Student: What is the target?

Tutor: A bacterial protein, UPF0235 protein SMC1_03020. The site spans loops and neighbouring strands and helices, with several arginines and exposed backbone.

Student: The target sequence is MRISVRVIPGSSRSDVEPGDPWRVHVHARPAEGKANEELLQILSRHFGVARSAVRILRGHASRSKTVEIGLEDTAMAEDTR

The starting 90-residue minibinder is SNLEKKLWNKFEKLVKKYEKSGGKISKKLRKEILDFVKELLEALKGSEYAEFIKEDYEDGKKSEDDVIAFVKGGKQDVKQYLEEYRKMNQ

This is the structural model for those sequences.
Amino acid sequence: MRISVRVIPGSSRSDVEPGDPWRVHVHARPAEGKANEELLQILSRHFGVARSAVRILRGHASRSKTVEIGLEDTAMAEDTR
Amino acid sequence: SNLEKKLWNKFEKLVKKYEKSGGKISKKLRKEILDFVKELLEALKGSEYAEFIKEDYEDGKKSEDDVIAFVKGGKQDVKQYLEEYRKMNQ
Repeated sequence: MRISVRVIPGSSRSDVEPGDPWRVHVHARPAEGKANEELLQILSRHFGVARSAVRILRGHASRSKTVEIGLEDTAMAEDTR
Repeated sequence: SNLEKKLWNKFEKLVKKYEKSGGKISKKLRKEILDFVKELLEALKGSEYAEFIKEDYEDGKKSEDDVIAFVKGGKQDVKQYLEEYRKMNQ
């Protein structure tokens, strides 16, 4: 599935707020180069899928992004280690 | 005829200016980056990427961190924009 995401960087907490767009608070600042990885980790935990099942399709350097979330069946099948 | 190459070369020059600045964005460099984003918006008008480019332009990359993020991590985005531009002009 695909969701629109608005990243809120430099936050003291990590939060996920469902919506259109989803609002995701990340600790990393945009210039640190870690905000995207933090975003993807937060979303993979929220949806209960493998990290590899979450990827940015558009807006890699923008606060507004399109993110793809893979099927939960795929994430649960093989690599739980 | 080579607008795609011209735009790519402009992006690479902006990245080099940022690297030479020691990681700071002067007012002049910020304006050059915003002007480049405006050029991308014009080239991609009517495409599905227009919303992302328009947001970058309208927000004006409000903070130094946002501008730094574009020059440090925007290569993949610019490649996507220029690939779309090529398709539109085939």

Tutor: All structures and binding effects here are computed, and only experiments could confirm them. Mutations are always in the binder, and their contact partners are in the target. Each trial is compared with the baseline, the leading design at that point.

Student: Trial 1 makes D65E, A69M and Q76E in helix 4. D65 forms a salt bridge with R29 and touches P30 and A31, A69 meets P30, and Q76 hydrogen-bonds to H60. What happens?

Tutor: Computed binding goes down. The binder's placement becomes uncertain, so contacts cannot explain why.

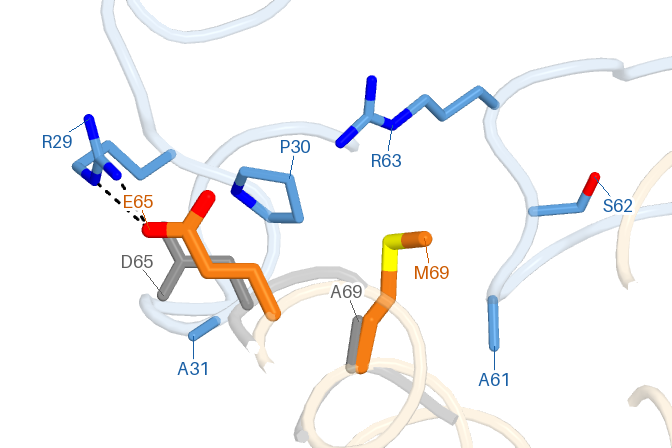
A69M and D65E near target R29, P30 and A31, with old side chains gray, new ones orange and target residues blue. These views use one predicted model apiece and draw its polar contacts as dashes; a bond that most other predictions lack is treated as absent in the text.

Student: Trial 2 combines D65E and Q76E with D77S. D77 hydrogen-bonds to H60 and to the backbone of H60 and A61.

Tutor: It is predicted to bind much worse, with no reliable placement. Serine may be too short to replace aspartate's hydrogen bonds.

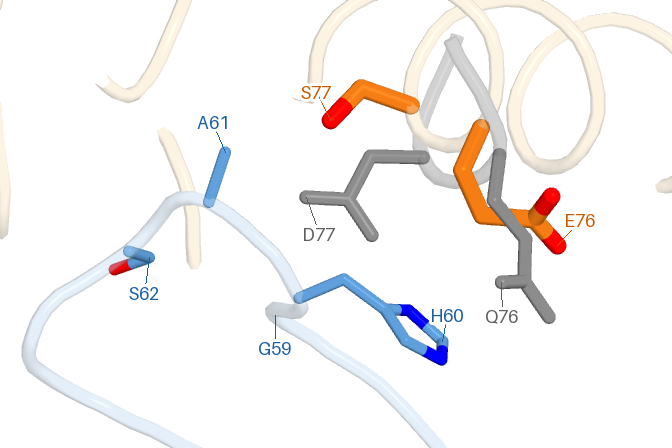
D77S and Q76E, overlaid on the baseline pose, near target G59 to S62.

Student: Trial 3 makes I68V, F70G, K72W and G73L. I68 rests against A31, K72 hydrogen-bonds to its backbone, F70 grazes A61, and G73 grazes H60 and A61.

Tutor: Computed binding falls sharply, and the arrangement is unclear. Losing lysine's flexible hydrogen-bond donor may contribute.

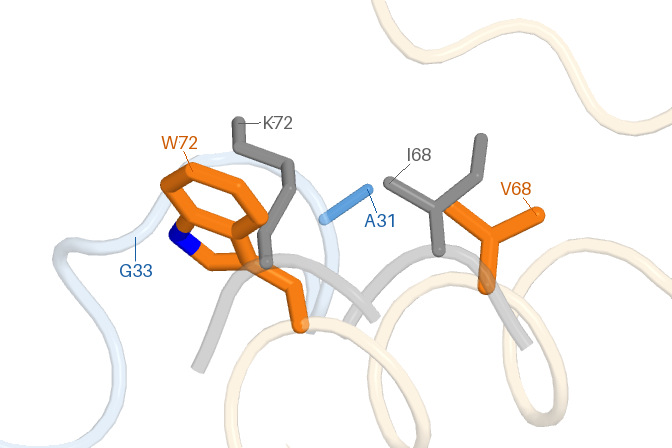
K72W and I68V, overlaid on the baseline pose, near target A31 and G33.

Student: Trial 4 has L34K, E48K, D65E and D66E. L34 makes no lasting contact, while E48, D65 and D66 pair with target R58, R29 and R63.

Tutor: This one is predicted to bind worse. Its position is doubtful, but a lysine facing R58 would plausibly turn attraction into repulsion.

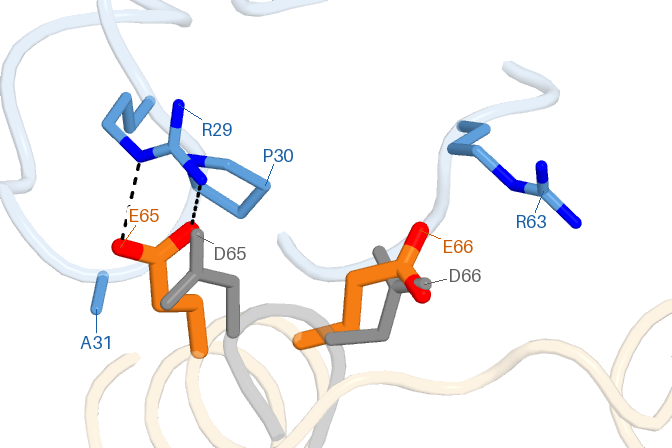
D65E and D66E near target R29, P30, A31 and R63.

Student: Trial 5 brings D65Y, A69F, G74L and D77Q. D65 and A69 meet P30, G74 brushes A61, and D77 holds the H60 loop.

Tutor: Computed binding drops steeply, without a dependable pose. Removing two acids and adding bulk probably suits this positively charged site poorly.

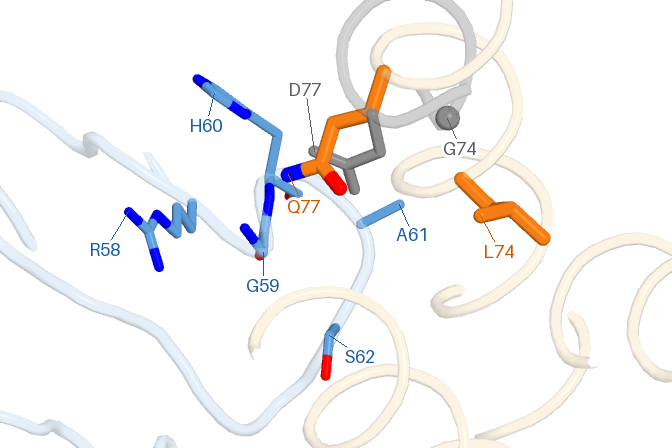
D77Q and G74L, overlaid on the baseline pose, near target R58 to S62.

Student: What about trial 6, with Y49D, G73V, G74V and D77W? Y49 lies against R58, both glycines skim A61, and D77 bonds to the H60 loop.

Tutor: It is predicted to bind far worse and finds no clear fit. Branched valines and a tryptophan may crowd that loop.

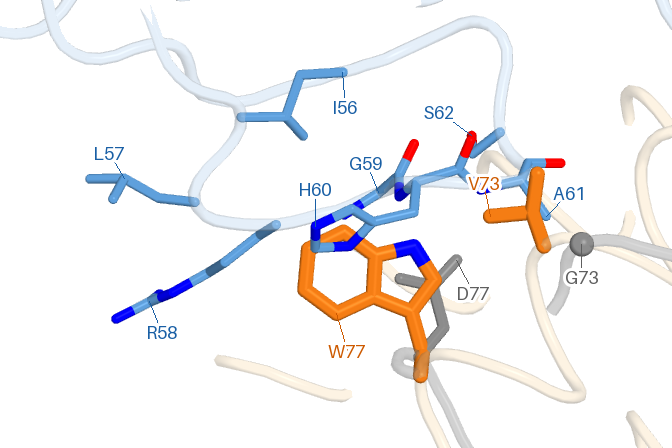
D77W and G73V, overlaid on the baseline pose, near target I56 to S62.

Student: Trial 7 makes E48W, F52G, D65W and A69Y. E48 and D65 pair with arginines, F52 covers target R58, G59, S64 and K65, and A69 touches P30.

Tutor: Down goes computed binding, by a lot. The pose is unreliable, though aromatic rings cannot replace the two salt bridges.

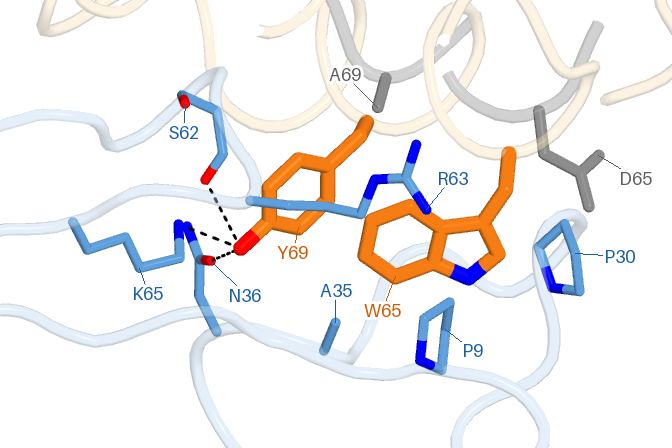
A69Y and D65W near target P30, N36, S62 and R63.

Student: Trial 8 has I68L, K72R, G74A and Q80E. I68 and K72 contact A31, G74 grazes A61, and Q80 hydrogen-bonds to the L57 backbone.

Tutor: Mild as these look, the design is predicted to bind much worse, with uncertain geometry. Glutamate lacks glutamine's amide donor, which may matter at L57.

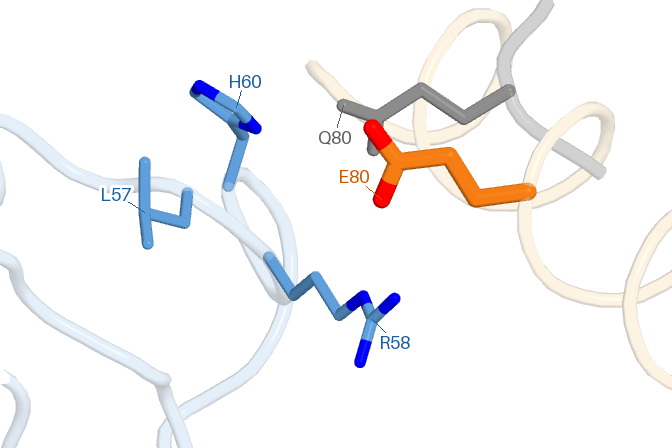
Q80E near target L57, R58 and H60.

Student: Trial 9 makes E55L, G73K, G74T and Q80H. E55 hydrogen-bonds to S64, the glycines skim A61, and Q80 reaches L57.

Tutor: There is a large fall in computed binding and no trustworthy pose. Leucine cannot keep the S64 bond, one of several possible causes.

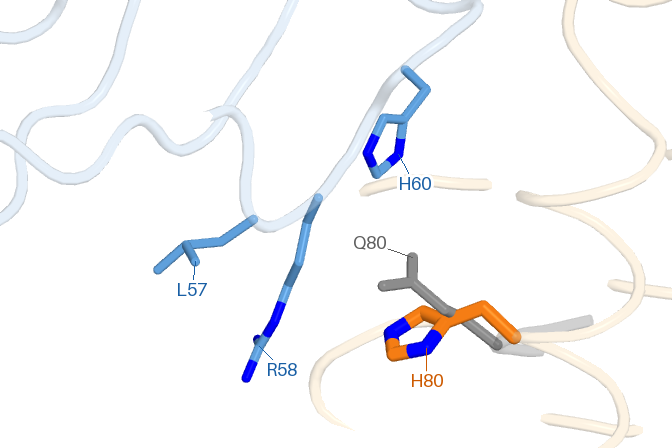
Q80H, overlaid on the baseline pose, near target L57, R58 and H60.

Student: In trial 10, it is F52L, K72E and D77F. F52 lies over R58 and its neighbours, while K72 and D77 bond to target backbone.

Tutor: The variant is predicted to bind far worse, its placement unresolved. Reversing K72's charge and making D77 nonpolar would likely remove both sets of bonds.

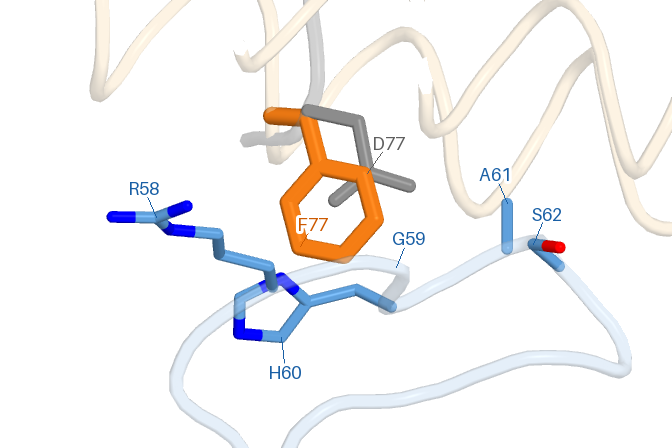
D77F, overlaid on the baseline pose, near target R58 to S62.

Student: Trial 11 combines E48F, Y49H, E55R and K72T. E48 and Y49 meet R58, E55 bonds to S64, and K72 to A31.

Tutor: Computed binding goes down heavily. No arrangement is convincing, but trading away two acids and adding an arginine may weaken electrostatic attraction.

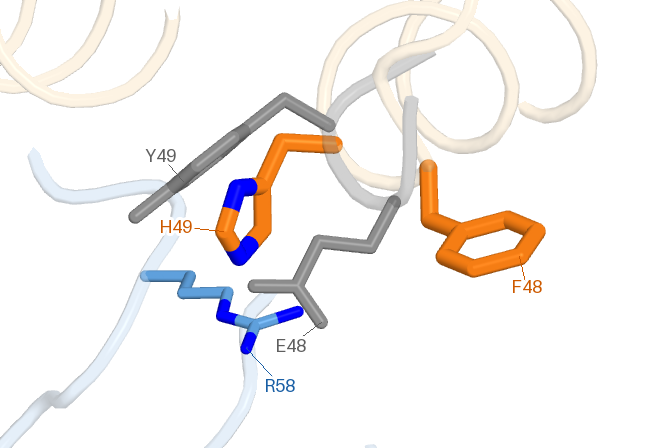
E48F and Y49H, overlaid on the baseline pose, near target R58.

Student: Trial 12 is Y49W, in helix 3, where the tyrosine lies against R58.

Tutor: It is predicted to bind better and becomes the baseline. W49 still meets R58, although E48 loses its contacts there, including the salt bridge, and F52 leaves S64. The larger ring may suit arginine's flat, charged end, but the contacts alone do not explain the gain.

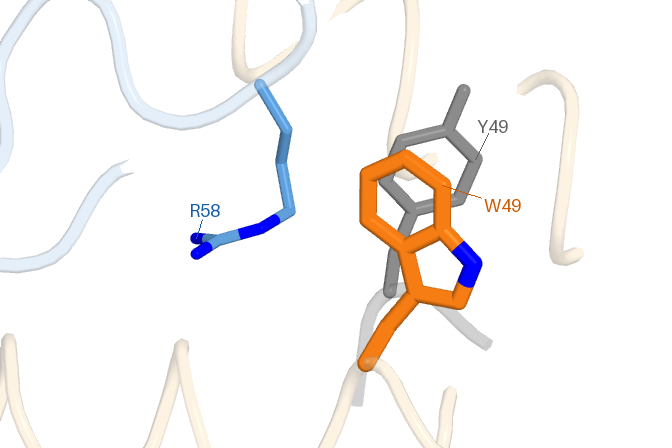
Y49W beside target R58.

Student: Trial 13 makes S63D, D65E and G73E. The binder's loop residue S63 grazes target R63, D65 pairs with R29 and touches P30, and G73 skims H60 and A61.

Tutor: Computed binding goes up, and all three mutations carry forward. D63 forms a salt bridge with target R63. E65 keeps the R29 bridge, lies along R29 to A31 and hydrogen-bonds to the A31 backbone. E73 bonds to N36 and rests against A61. Added negative charge and reach probably help. D65E also appears in three losing trials, so it cannot take the credit alone.

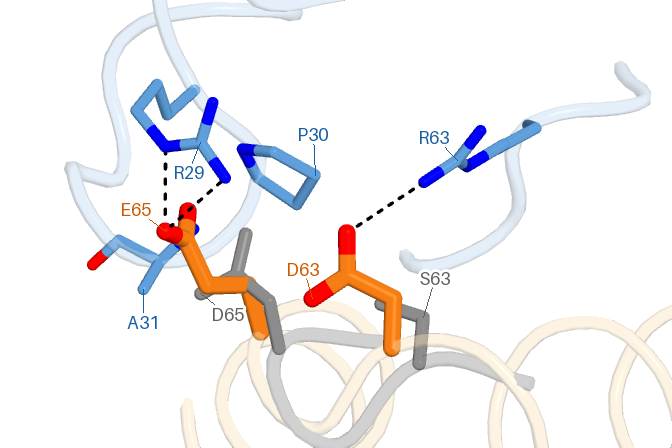
D65E and S63D near target R29, P30, A31 and R63.

Student: Trial 14 has A69N, F70Y, E73Q and Q76E. A69 touches P30, F70 grazes A61, E73 contacts N36 and A61, and Q76 bonds to H60.

Tutor: The result is predicted to bind worse. N69 gains a bond to the P30 backbone and touches A61, while Y70 still only grazes A61. Q73 keeps the N36 bond but leaves A61, and E76 touches H60 without bonding. Those losses, with the charge removed at 73, may outweigh the gains.

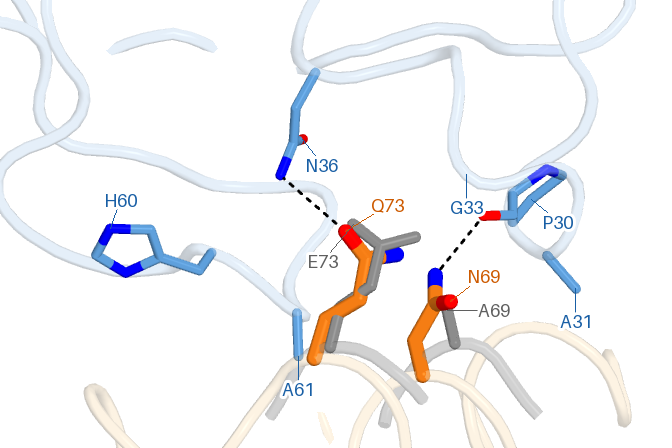
E73Q and A69N near target P30, N36, H60 and A61.

Student: Trial 15 makes D56T, E73M and D77F. D56 hydrogen-bonds to S62, E73 to N36, and D77 to the backbone from G59 to A61.

Tutor: Computed binding plunges, and the pose is uncertain. Three hydrogen-bonding acids disappear together, which probably costs both attraction and alignment.

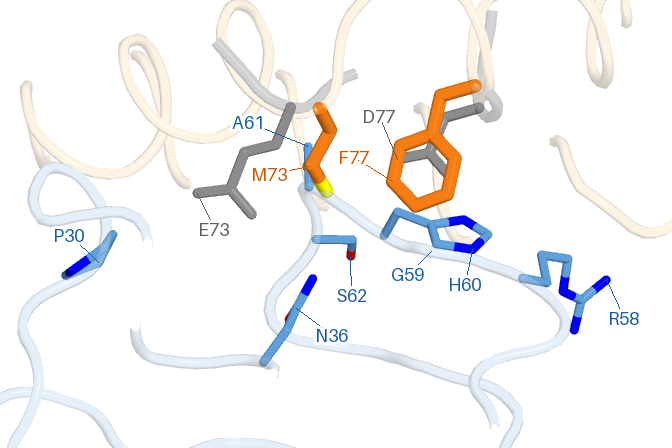
D77F and E73M, overlaid on the baseline pose, near target N36 and R58 to S62.

Student: Trial 16 brings W49Y, F52Q, V67G and A69Q. W49 and F52 lie against R58, V67 has no persistent contact, and A69 touches P30.

Tutor: This design is predicted to bind better and is the new baseline. The restored Y49 meets R58, and E48 regains its salt bridge there. Q52 touches S62, as does D56, and Q69 spans P30 and A61. G67 still has no regular partner. Flexible glutamines may fit these loops well, but no mutation is isolated, so tyrosine need not be better than tryptophan.

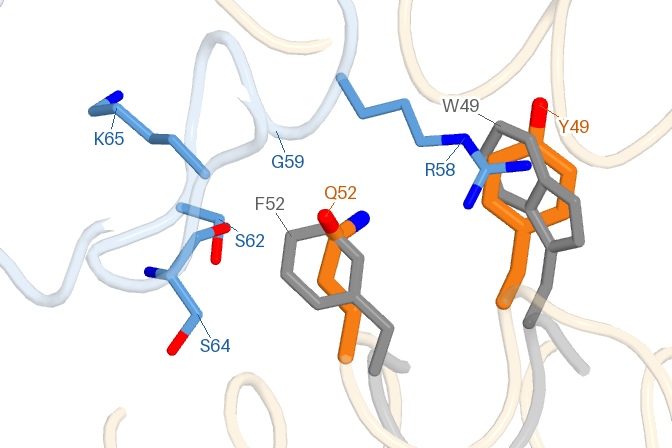
F52Q and W49Y near target R58, G59, S62 and S64.

Student: Trial 17 has E55S, D56N, F70L and Q80M. E55, D56 and Q80 hydrogen-bond to S64, S62 and L57 respectively, and F70 brushes A61.

Tutor: It is predicted to bind much worse, with no dependable placement. Two charges go, and methionine is a poor substitute for a hydrogen-bonding amide.

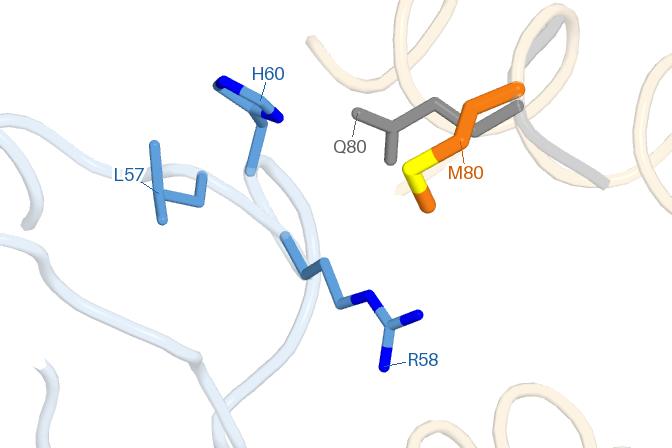
Q80M, overlaid on the baseline pose, near target L57, R58 and H60.

Student: Trial 18 makes E55D, D56N, D66A and G74P. E55 and D56 bond to the target serines, D66 pairs with target R63, and G74 grazes A61.

Tutor: Computed binding goes far down, leaving the pose in doubt. Proline may distort helix 4, and alanine cannot form the salt bridge.

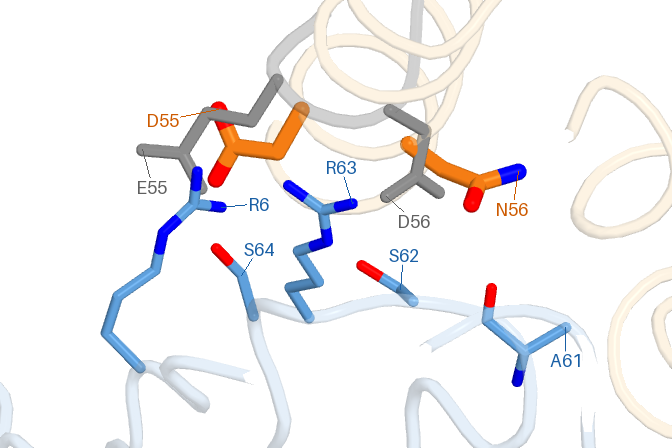
D56N and E55D near target R6, S62, R63 and S64.

Student: Which design is best overall?

Tutor: The one from trial 16, carrying F52Q, S63D, D65E, V67G, A69Q and G73E. It is predicted to bind far better than the start, with a confidently modelled interface.

Its sequence is SNLEKKLWNKFEKLVKKYEKSGGKISKKLRKEILDFVKELLEALKGSEYAEQIKEDYEDGKKDEEDGIQFVKEGKQDVKQYLEEYRKMNQ

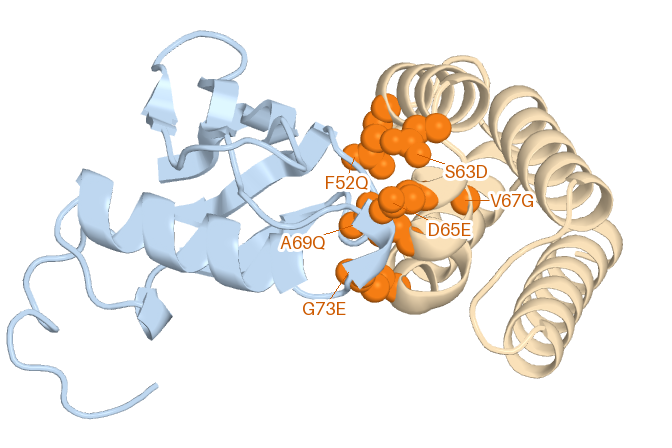
The final complex, with the target pale blue, the binder pale orange and side chains that differ from the start as orange spheres.

Student: What does this target want from a binder?

Tutor: The predictions favor acids facing its arginines: binder E48 at R58, D59 at R6, E65 at R29, D66 at R63, and D63 at both R29 and R63. They also favor hydrogen bonds from binder E55 and D56 to target S64 and S62, and from E65, K72, D77 and Q80 to exposed target backbone. Tyrosine or tryptophan at binder position 49 suits R58. The binder's Q52, I68, Q69, E73 and Q76 fill out the contact with the two target loops.

The predictions argue against removing acids wholesale or loading the contact face of helix 4 with bulky nonpolar groups. Every variant replacing binder E55, K72, G74, D77 or Q80 is predicted to bind far worse. Each carries other mutations too, so keeping those residues is prudent, though no single one is shown to be essential.